What makes a nanobody better against this cupin domain protein?

The target is a cupin domain protein from Rhodobacterales, and the sequence below may be only one domain of it. Cupins are known for a compact beta-barrel fold.

Target sequence: MEIKRGAVRNEGPADPEYFTGEVYMSNLSKHEAPGRTGVLSVRFSPGGRTNWHTHPYGQTLVVTDGNGWVQKDGDAKQEIAPGDVVVIPAGVRHWHGATDTSQMTHIAIGERDEIGTAHWEEAVSDADYLG

The binder is a nanobody, a single antibody domain that reaches its target mainly through three loops, CDR1, CDR2 and CDR3.

Starting design: QVQLVESGGGLVQAGGSLRLSCAASESLSSFALAGWFRQAPGPEREFVATIRIRTGKTYYRNSVKGRFTISRDNAKNTVYLQMNNMKPEDTAVYYCAAPPPSIGFSADFFDYWGQGTQVTVSS

Predicted starting complex, target first:
Amino acid sequence: MEIKRGAVRNEGPADPEYFTGEVYMSNLSKHEAPGRTGVLSVRFSPGGRTNWHTHPYGQTLVVTDGNGWVQKDGDAKQEIAPGDVVVIPAGVRHWHGATDTSQMTHIAIGERDEIGTAHWEEAVSDADYLG
Amino acid sequence: QVQLVESGGGLVQAGGSLRLSCAASESLSSFALAGWFRQAPGPEREFVATIRIRTGKTYYRNSVKGRFTISRDNAKNTVYLQMNNMKPEDTAVYYCAAPPPSIGFSADFFDYWGQGTQVTVSS
Repeated sequence: MEIKRGAVRNEGPADPEYFTGEVYMSNLSKHEAPGRTGVLSVRFSPGGRTNWHTHPYGQTLVVTDGNGWVQKDGDAKQEIAPGDVVVIPAGVRHWHGATDTSQMTHIAIGERDEIGTAHWEEAVSDADYLG
Repeated sequence: QVQLVESGGGLVQAGGSLRLSCAASESLSSFALAGWFRQAPGPEREFVATIRIRTGKTYYRNSVKGRFTISRDNAKNTVYLQMNNMKPEDTAVYYCAAPPPSIGFSADFFDYWGQGTQVTVSS
């Protein structure tokens, strides 16, 4: 059993291949086989966001601070706020991030397959992000 | 098991230069990324630089950008960190690391670590 203390965090920049803007993250937990669950904390500066992507086993986001946006491909963008839980089904193409005026932090929960927890696609343009 | 071995650490005066090497026990082409981290006294290993092995694309911690250069030599299975214009704040144990595929550069994403090499910058 391990306790990762909140006062000591290994936060680092997100890989700019998969994220736009200033984005930072911590790897909160990773269960070894036969478990597949991964838990991240992700902190987006205003304008920060993921690329479009899918998750082979879905993704759950828990917003802990600030205000953000999430968009399923083909749907209107939706605002998310602290306490909100976003349940994204497997294979659903989407993105999420902070709004243009607020930072946002969320916990992300997902399961890994052979290639990872996400299948990454193109960046979200400023036009789509603000649209 | 992948093994990473750092070398090239030592004592250097402020403003000086030092080059670190990280030899991998297998082909670098087996990795998507390689990186350098450092640890001053304290619990955290902080990100310094990464390189994408196939493309050569690099990313740097802001405080070292313009002074440090990460590079690789695939034929020698070696990653380098050239450190120029060194400052006392650069004093740390430097670690070479390689992840499985990851989406971020925090130390928690990296599974394979060397033993570290001490770098000391005197004023």

Residue numbers simply count along each chain as shown. Both the structures and the binding effects discussed here are computational predictions; nothing has been measured, so whether any of these designs really binds is unknown.

In its modelled pose, the starting design sits on the target's loop from Val8 to Phe19 and on the neighbouring strand residues Met25 to Asn27. CDR3 does most of the work. Binder Ile103 packs on the target's Tyr18, Phe19, Met25 and Trp120, and Phe105 packs on Pro13, Asp15 and Pro16; each also shares a backbone-to-backbone hydrogen bond with the target, Ile103 with Asp15 and Phe105 with Pro13. Phe109 covers Met25, Asn27 and Leu40, while Asp108 packs on Asn27 and makes a hydrogen bond to it through its own backbone. From CDR2, Arg52 forms salt bridges with the target's Asp15 and Glu17, Lys57 pairs with Glu17, and Tyr59 packs on Pro16. At the edges, Pro43 and Phe47 from the framework rest on Val8 and Pro13, Ser106 sits on Glu11, and Asp111 pairs with Lys30. This design is the first incumbent.

1. The first mutant combines three substitutions, R52Q, P100T and D111T, and is predicted to weaken binding, so the starting design stays the incumbent. In CDR2, Arg52 had been paired with the target's Asp15 and Glu17; in CDR3, Asp111 had been paired with Lys30, and Pro100 only grazed that same lysine. The model gives no trustworthy placement for the three new side chains. A likely reason is lost charge pairing, since Gln and Thr are both neutral, but the shared result can't be pinned on any one substitution.

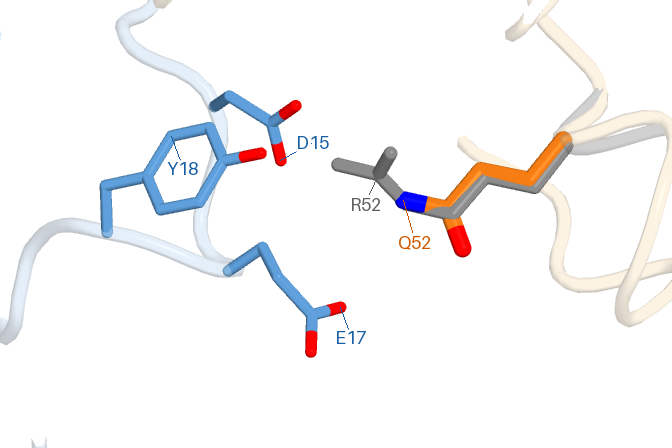
Close-up of R52Q, with the mutant laid onto the earlier design's pose: old side chain gray, new one orange, and the target's Asp15, Glu17 and Tyr18 blue. Throughout, dashed lines are the polar contacts of just the one model drawn; only those that persist from model to model count as bonds in the text.

2. Next come R52G, I103V and F105L together, and computed binding goes down against the same incumbent, which is kept. Gly52 has no side chain to reach the target's Asp15 and Glu17. Ile103 and Phe105 were the two CDR3 residues packed deepest into the contact list, on Tyr18, Phe19, Met25 and Trp120 and on Pro13, Asp15 and Pro16 respectively. Val and Leu are still hydrophobic but smaller than what they replace. The new contacts can't be read with confidence; the missing positive charge at 52 probably contributes, though the trio doesn't separate its parts.

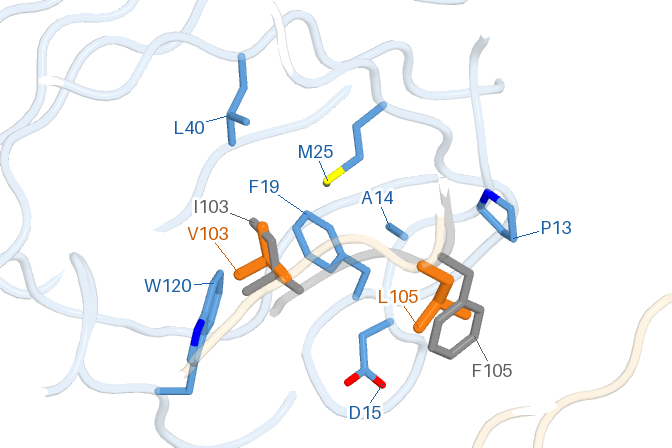
Close-up of I103V and F105L, with the target's Pro13, Ala14, Asp15, Phe19, Met25, Leu40 and Trp120.

3. A single substitution in CDR1, L33F, is inferior to the incumbent by the score, and the starting design carries on. Leu33 makes only a glancing contact with the target's Asp15. Phe is larger and aromatic, but its position in the complex isn't predicted reliably. So slight a starting contact doesn't explain the drop.

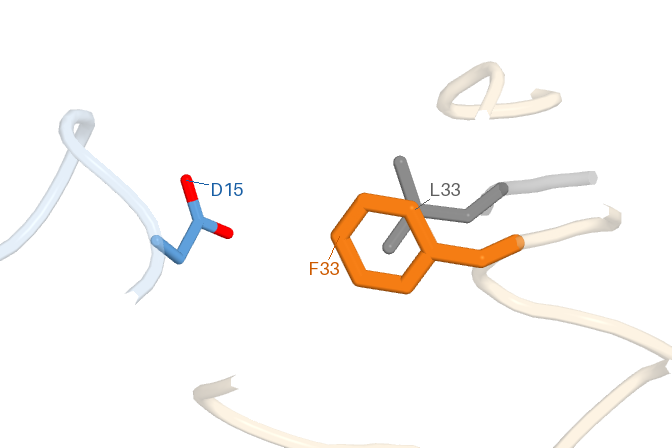
Close-up of L33F, with the target's Asp15.

4. I103M, F105R and F109T all fall in CDR3, and this mutant is predicted to weaken binding; the incumbent is unchanged. Before the change, Ile103 packed on the target's Tyr18, Phe19, Met25 and Trp120, Phe105 on Pro13, Asp15 and Pro16, and Phe109 on Met25, Asn27 and Leu40. Met keeps position 103 hydrophobic, but Arg brings a charge to 105 and Thr a small, polar side chain to 109. With no dependable pose for the mutant, the best inference is that polar groups serve poorly where Phe had packed, and the three effects remain tangled.

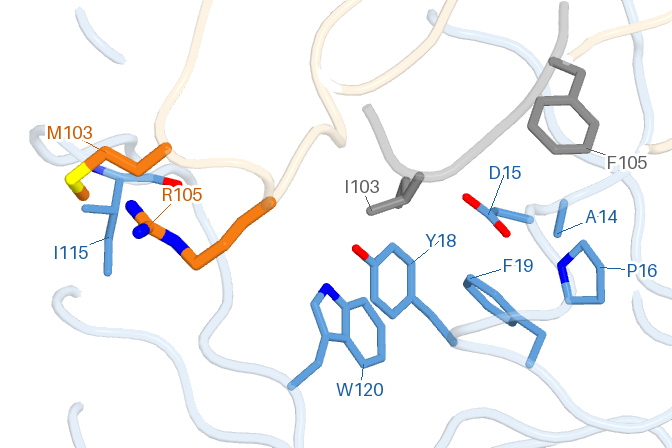
Close-up of F105R and I103M, with the mutant laid onto the earlier design's pose and the target's Ala14, Asp15, Pro16, Tyr18, Phe19, Ile115 and Trp120.

5. F109M on its own leaves computed binding about where it was, and the incumbent is retained. Phe109 packs on the target's Met25, Asn27 and Leu40, whereas Met109 is seen packing only on Met25. Met is hydrophobic too, which may be why the narrower contact costs nothing noticeable. Being a lone substitution, this one does isolate its position: the aromatic ring doesn't look essential here.

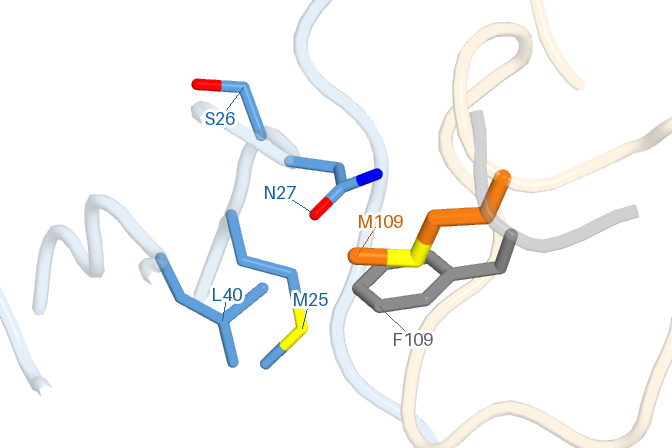
Close-up of F109M, with the target's Met25, Ser26, Asn27 and Leu40.

6. With S102F, also in CDR3, the mutant is inferior by the score, and the starting design remains the incumbent. Ser102 is small and just grazes the target's Asp15 and Tyr18. Phe is far bulkier, and the model doesn't place it convincingly. Perhaps there is too little room for it beside those residues, but that is an inference from size alone.

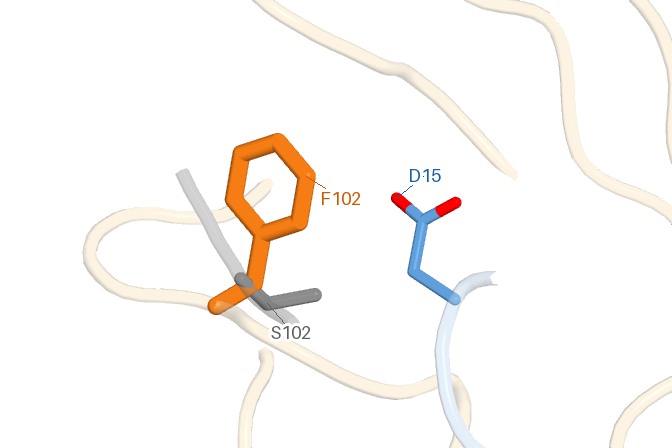
Close-up of S102F, with the target's Asp15.

7. Two loops change at once in the mutant with L28I and A32E in CDR1 and P101E in CDR3. It is predicted to strengthen binding and becomes the new incumbent. None of the three original residues had a steady contact with the target. Glu32 now makes a hydrogen bond to the target's Tyr18, and Glu101 forms a salt bridge with its Arg112, while Ile28 still touches nothing steadily. A negative charge opposite Arg112 is a sensible match, so the new polar contacts plausibly help, but no mutant tests the three substitutions separately.

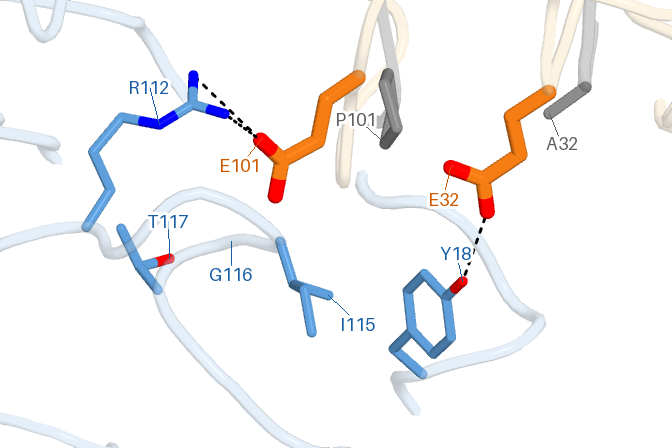
Close-up of P101E and A32E, with the target's Tyr18, Arg112, Ile115, Gly116 and Thr117.

8. Built on that new incumbent, R52S, I103L and G104N together send computed binding down by a large margin, and the incumbent holds. Arg52 was in a salt bridge with the target's Asp15 and packed on Glu17. Ile103 packed on Tyr18, Met25 and Trp120, and Gly104 lay lightly against Pro13, Ala14, Asp15 and Met25. Ser can't replace the positive charge, Leu is hydrophobic like Ile but differently branched, and Asn adds a side chain where there was none. The mutant's own contacts are unresolved; lost charge at 52 and added bulk at 104 are both possible causes.

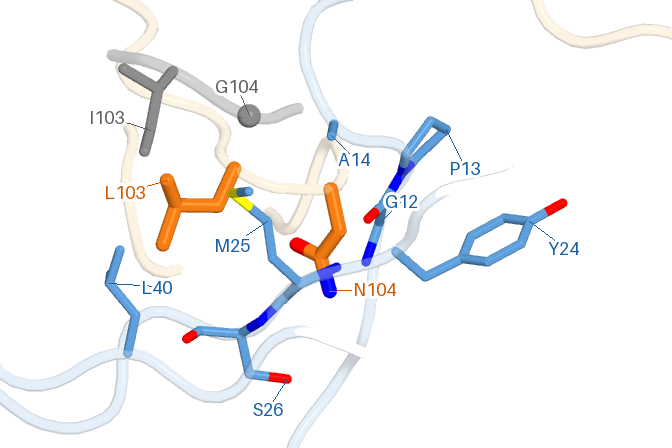
Close-up of I103L and G104N, with the mutant laid onto the earlier design's pose and the target's Gly12, Pro13, Ala14, Tyr24, Met25, Ser26 and Leu40.

9. L33F returns, now on the incumbent with Ile28, Glu32 and Glu101, and makes no real difference to predicted binding. The incumbent isn't replaced. Leu33 had no steady contact in this background, while Phe33 packs on the target's Asp15. The extra contact comes with no predicted gain, perhaps because an aromatic ring has little to offer a charged side chain.

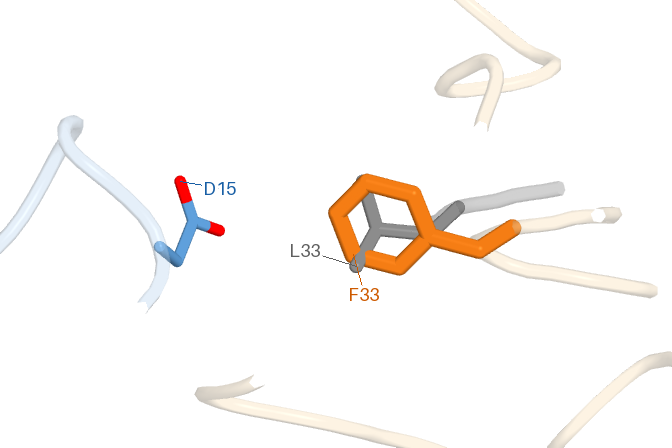
Close-up of L33F on the later incumbent, with the target's Asp15.

10. The P99V mutant, a single CDR3 substitution, is superior to the incumbent by the score and takes its place. Neither Pro99 nor Val99 has a steady contact with the target. The differences appear further along the loop: the Ser106 side chain gains a hydrogen bond to the backbone of the target's Met25, and Asp108 now also packs on Ser26. The benefit therefore looks indirect, with residue 99 influencing how its neighbours meet the target.

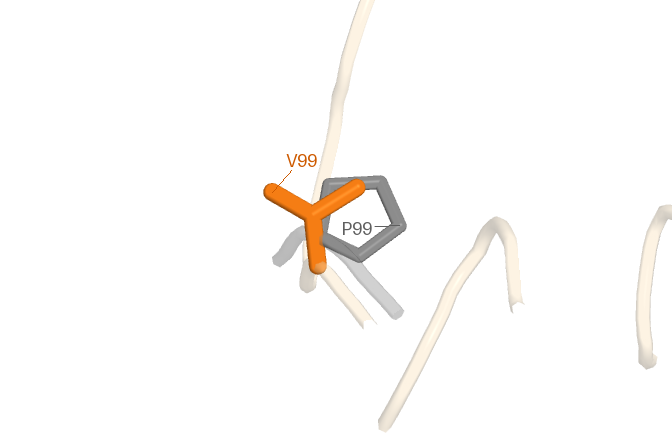
Close-up of P99V, where no target residue is close enough to be drawn.

11. L33F is tried once more, this time alongside Val99, and here it is predicted to strengthen binding. The mutant becomes the incumbent. Phe33 only brushes the target's Asp15, Glu32 now lies near that same aspartate, like charge facing like, and Ile103 loses its packing on Trp120. None of these changes accounts for a gain. What can be said is that the same substitution has given three different results in three backgrounds, so its effect depends on its surroundings.

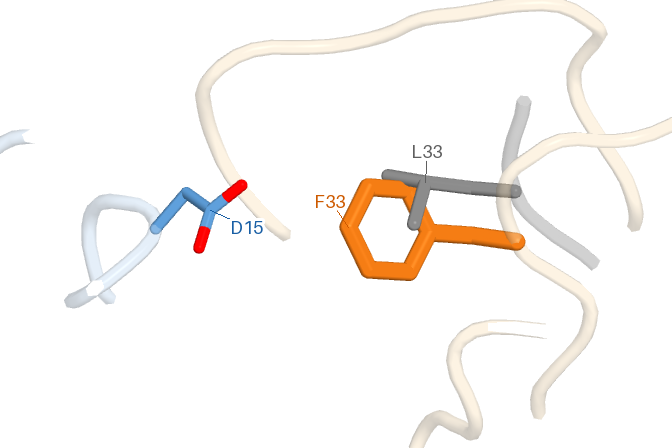
Close-up of L33F in the background with Val99, with the target's Asp15.

12. For D108T, computed binding falls by a large margin, and the incumbent stays. In CDR3, Asp108 packs on the target's Ser26 and Asn27, makes a hydrogen bond to Asn27 through its own backbone, and makes another from its side chain to the backbone of Asn27. Thr is smaller and uncharged, and the model finds no reliable arrangement for it. Since nothing else changes, the loss belongs to this position, and the missing carboxylate is the probable cause.

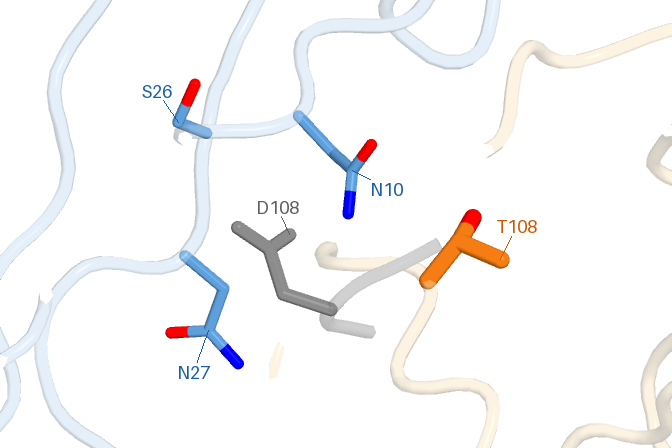
Close-up of D108T, with the mutant laid onto the earlier design's pose and the target's Asn10, Ser26 and Asn27.

13. Y59H, I103V and S106Q make up a mutant that is predicted to weaken binding, leaving the incumbent in place. His59 packs on the target's Pro13 where Tyr59 packed on Pro16. Val103 keeps its backbone hydrogen bond with Asp15 and its packing on Met25 but loses Tyr18. Gln106 still packs on Glu11, adds Ser26, and moves its side-chain hydrogen bond from the backbone of Met25 to that of Asn27. Meanwhile Asp108 loses its packing on Ser26 and Asn27 and its side-chain bond to the Asn27 backbone. Given how poorly D108T fares, that disturbance may matter most, though no single substitution can be blamed.

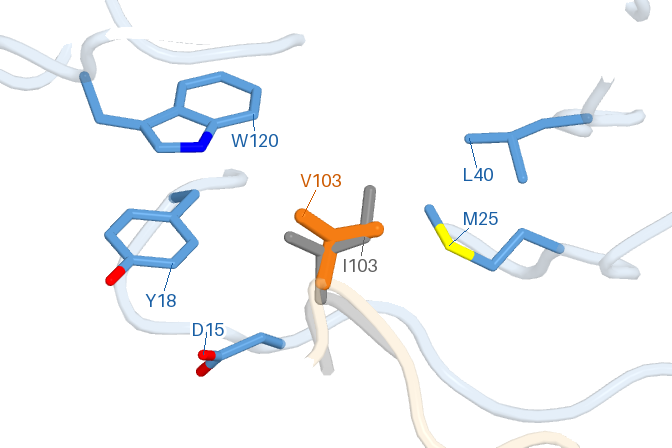
Close-up of I103V, with the target's Asp15, Tyr18, Met25, Leu40 and Trp120.

14. Replacing the aromatic side chain at 33 with a charged one, F33R is inferior to the incumbent by the score, so Phe33 is kept. On paper the substitution looks attractive: Arg33 forms a salt bridge with the target's Asp15, and Glu32 no longer sits close to that aspartate. The listed contacts improve while the prediction worsens, and they don't explain why.

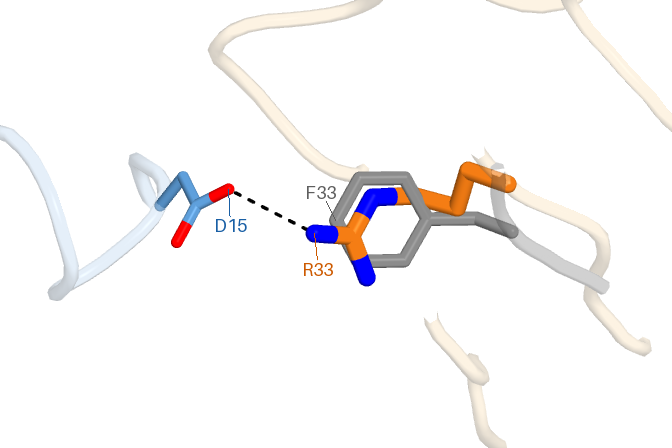
Close-up of F33R, with the target's Asp15.

15. R54A, in CDR2, leaves predicted binding essentially level, and the incumbent is not replaced. Neither Arg54 nor Ala54 has a steady contact with the target. Removing a charged side chain that meets nothing would be expected to matter little, and that fits the result.

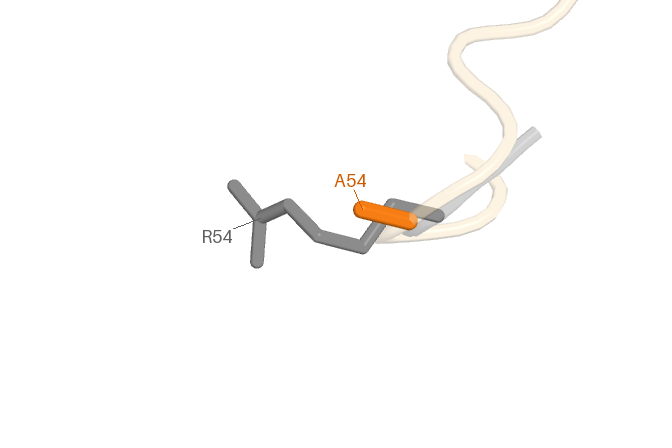
Close-up of R54A, where no target residue is close enough to be drawn.

The overall best is therefore the mutant from paragraph 11, which carries L28I, A32E, L33F, P99V and P101E and is predicted to bind far more strongly than the starting design.

Final design: QVQLVESGGGLVQAGGSLRLSCAASESISSFEFAGWFRQAPGPEREFVATIRIRTGKTYYRNSVKGRFTISRDNAKNTVYLQMNNMKPEDTAVYYCAAVPESIGFSADFFDYWGQGTQVTVSS

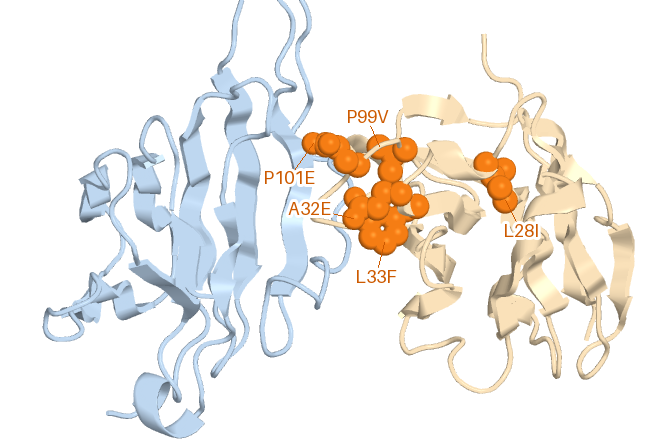
The whole final complex, with the target pale blue, the binder pale orange, and the side chains that differ from the start shown as orange spheres.

So what does this target want from a binder? The predictions favor a CDR3 that lies along the target's 13 to 16 loop and the Met25 to Asn27 strand. Asp108 is the clearest requirement: keep an acidic side chain that can bond to the backbone of Asn27. Position 109 wants something hydrophobic, and Phe or Met will do. Ile103 and Phe105 are best left alone, since every mutant that changed them is predicted to be worse, though always with other substitutions present. The same caution applies to Arg52, whose positive charge suits the target's Asp15 and Glu17 and which lost out as Gln, Gly and Ser.

Keep position 102 small, and prefer Val to Pro at 99 even though it touches nothing. Phe at 33 is worth having only in the right background, and Arg there is disfavored despite its salt bridge. Glu32 and Glu101 arrived together with Ile28, so their separate value is unknown; their first contacts, with Tyr18 and Arg112, are not among the confident ones in the final model. Position 54 appears free to vary. Above all, avoid judging a substitution by its own new contact alone, because here some of the predicted gains come without one.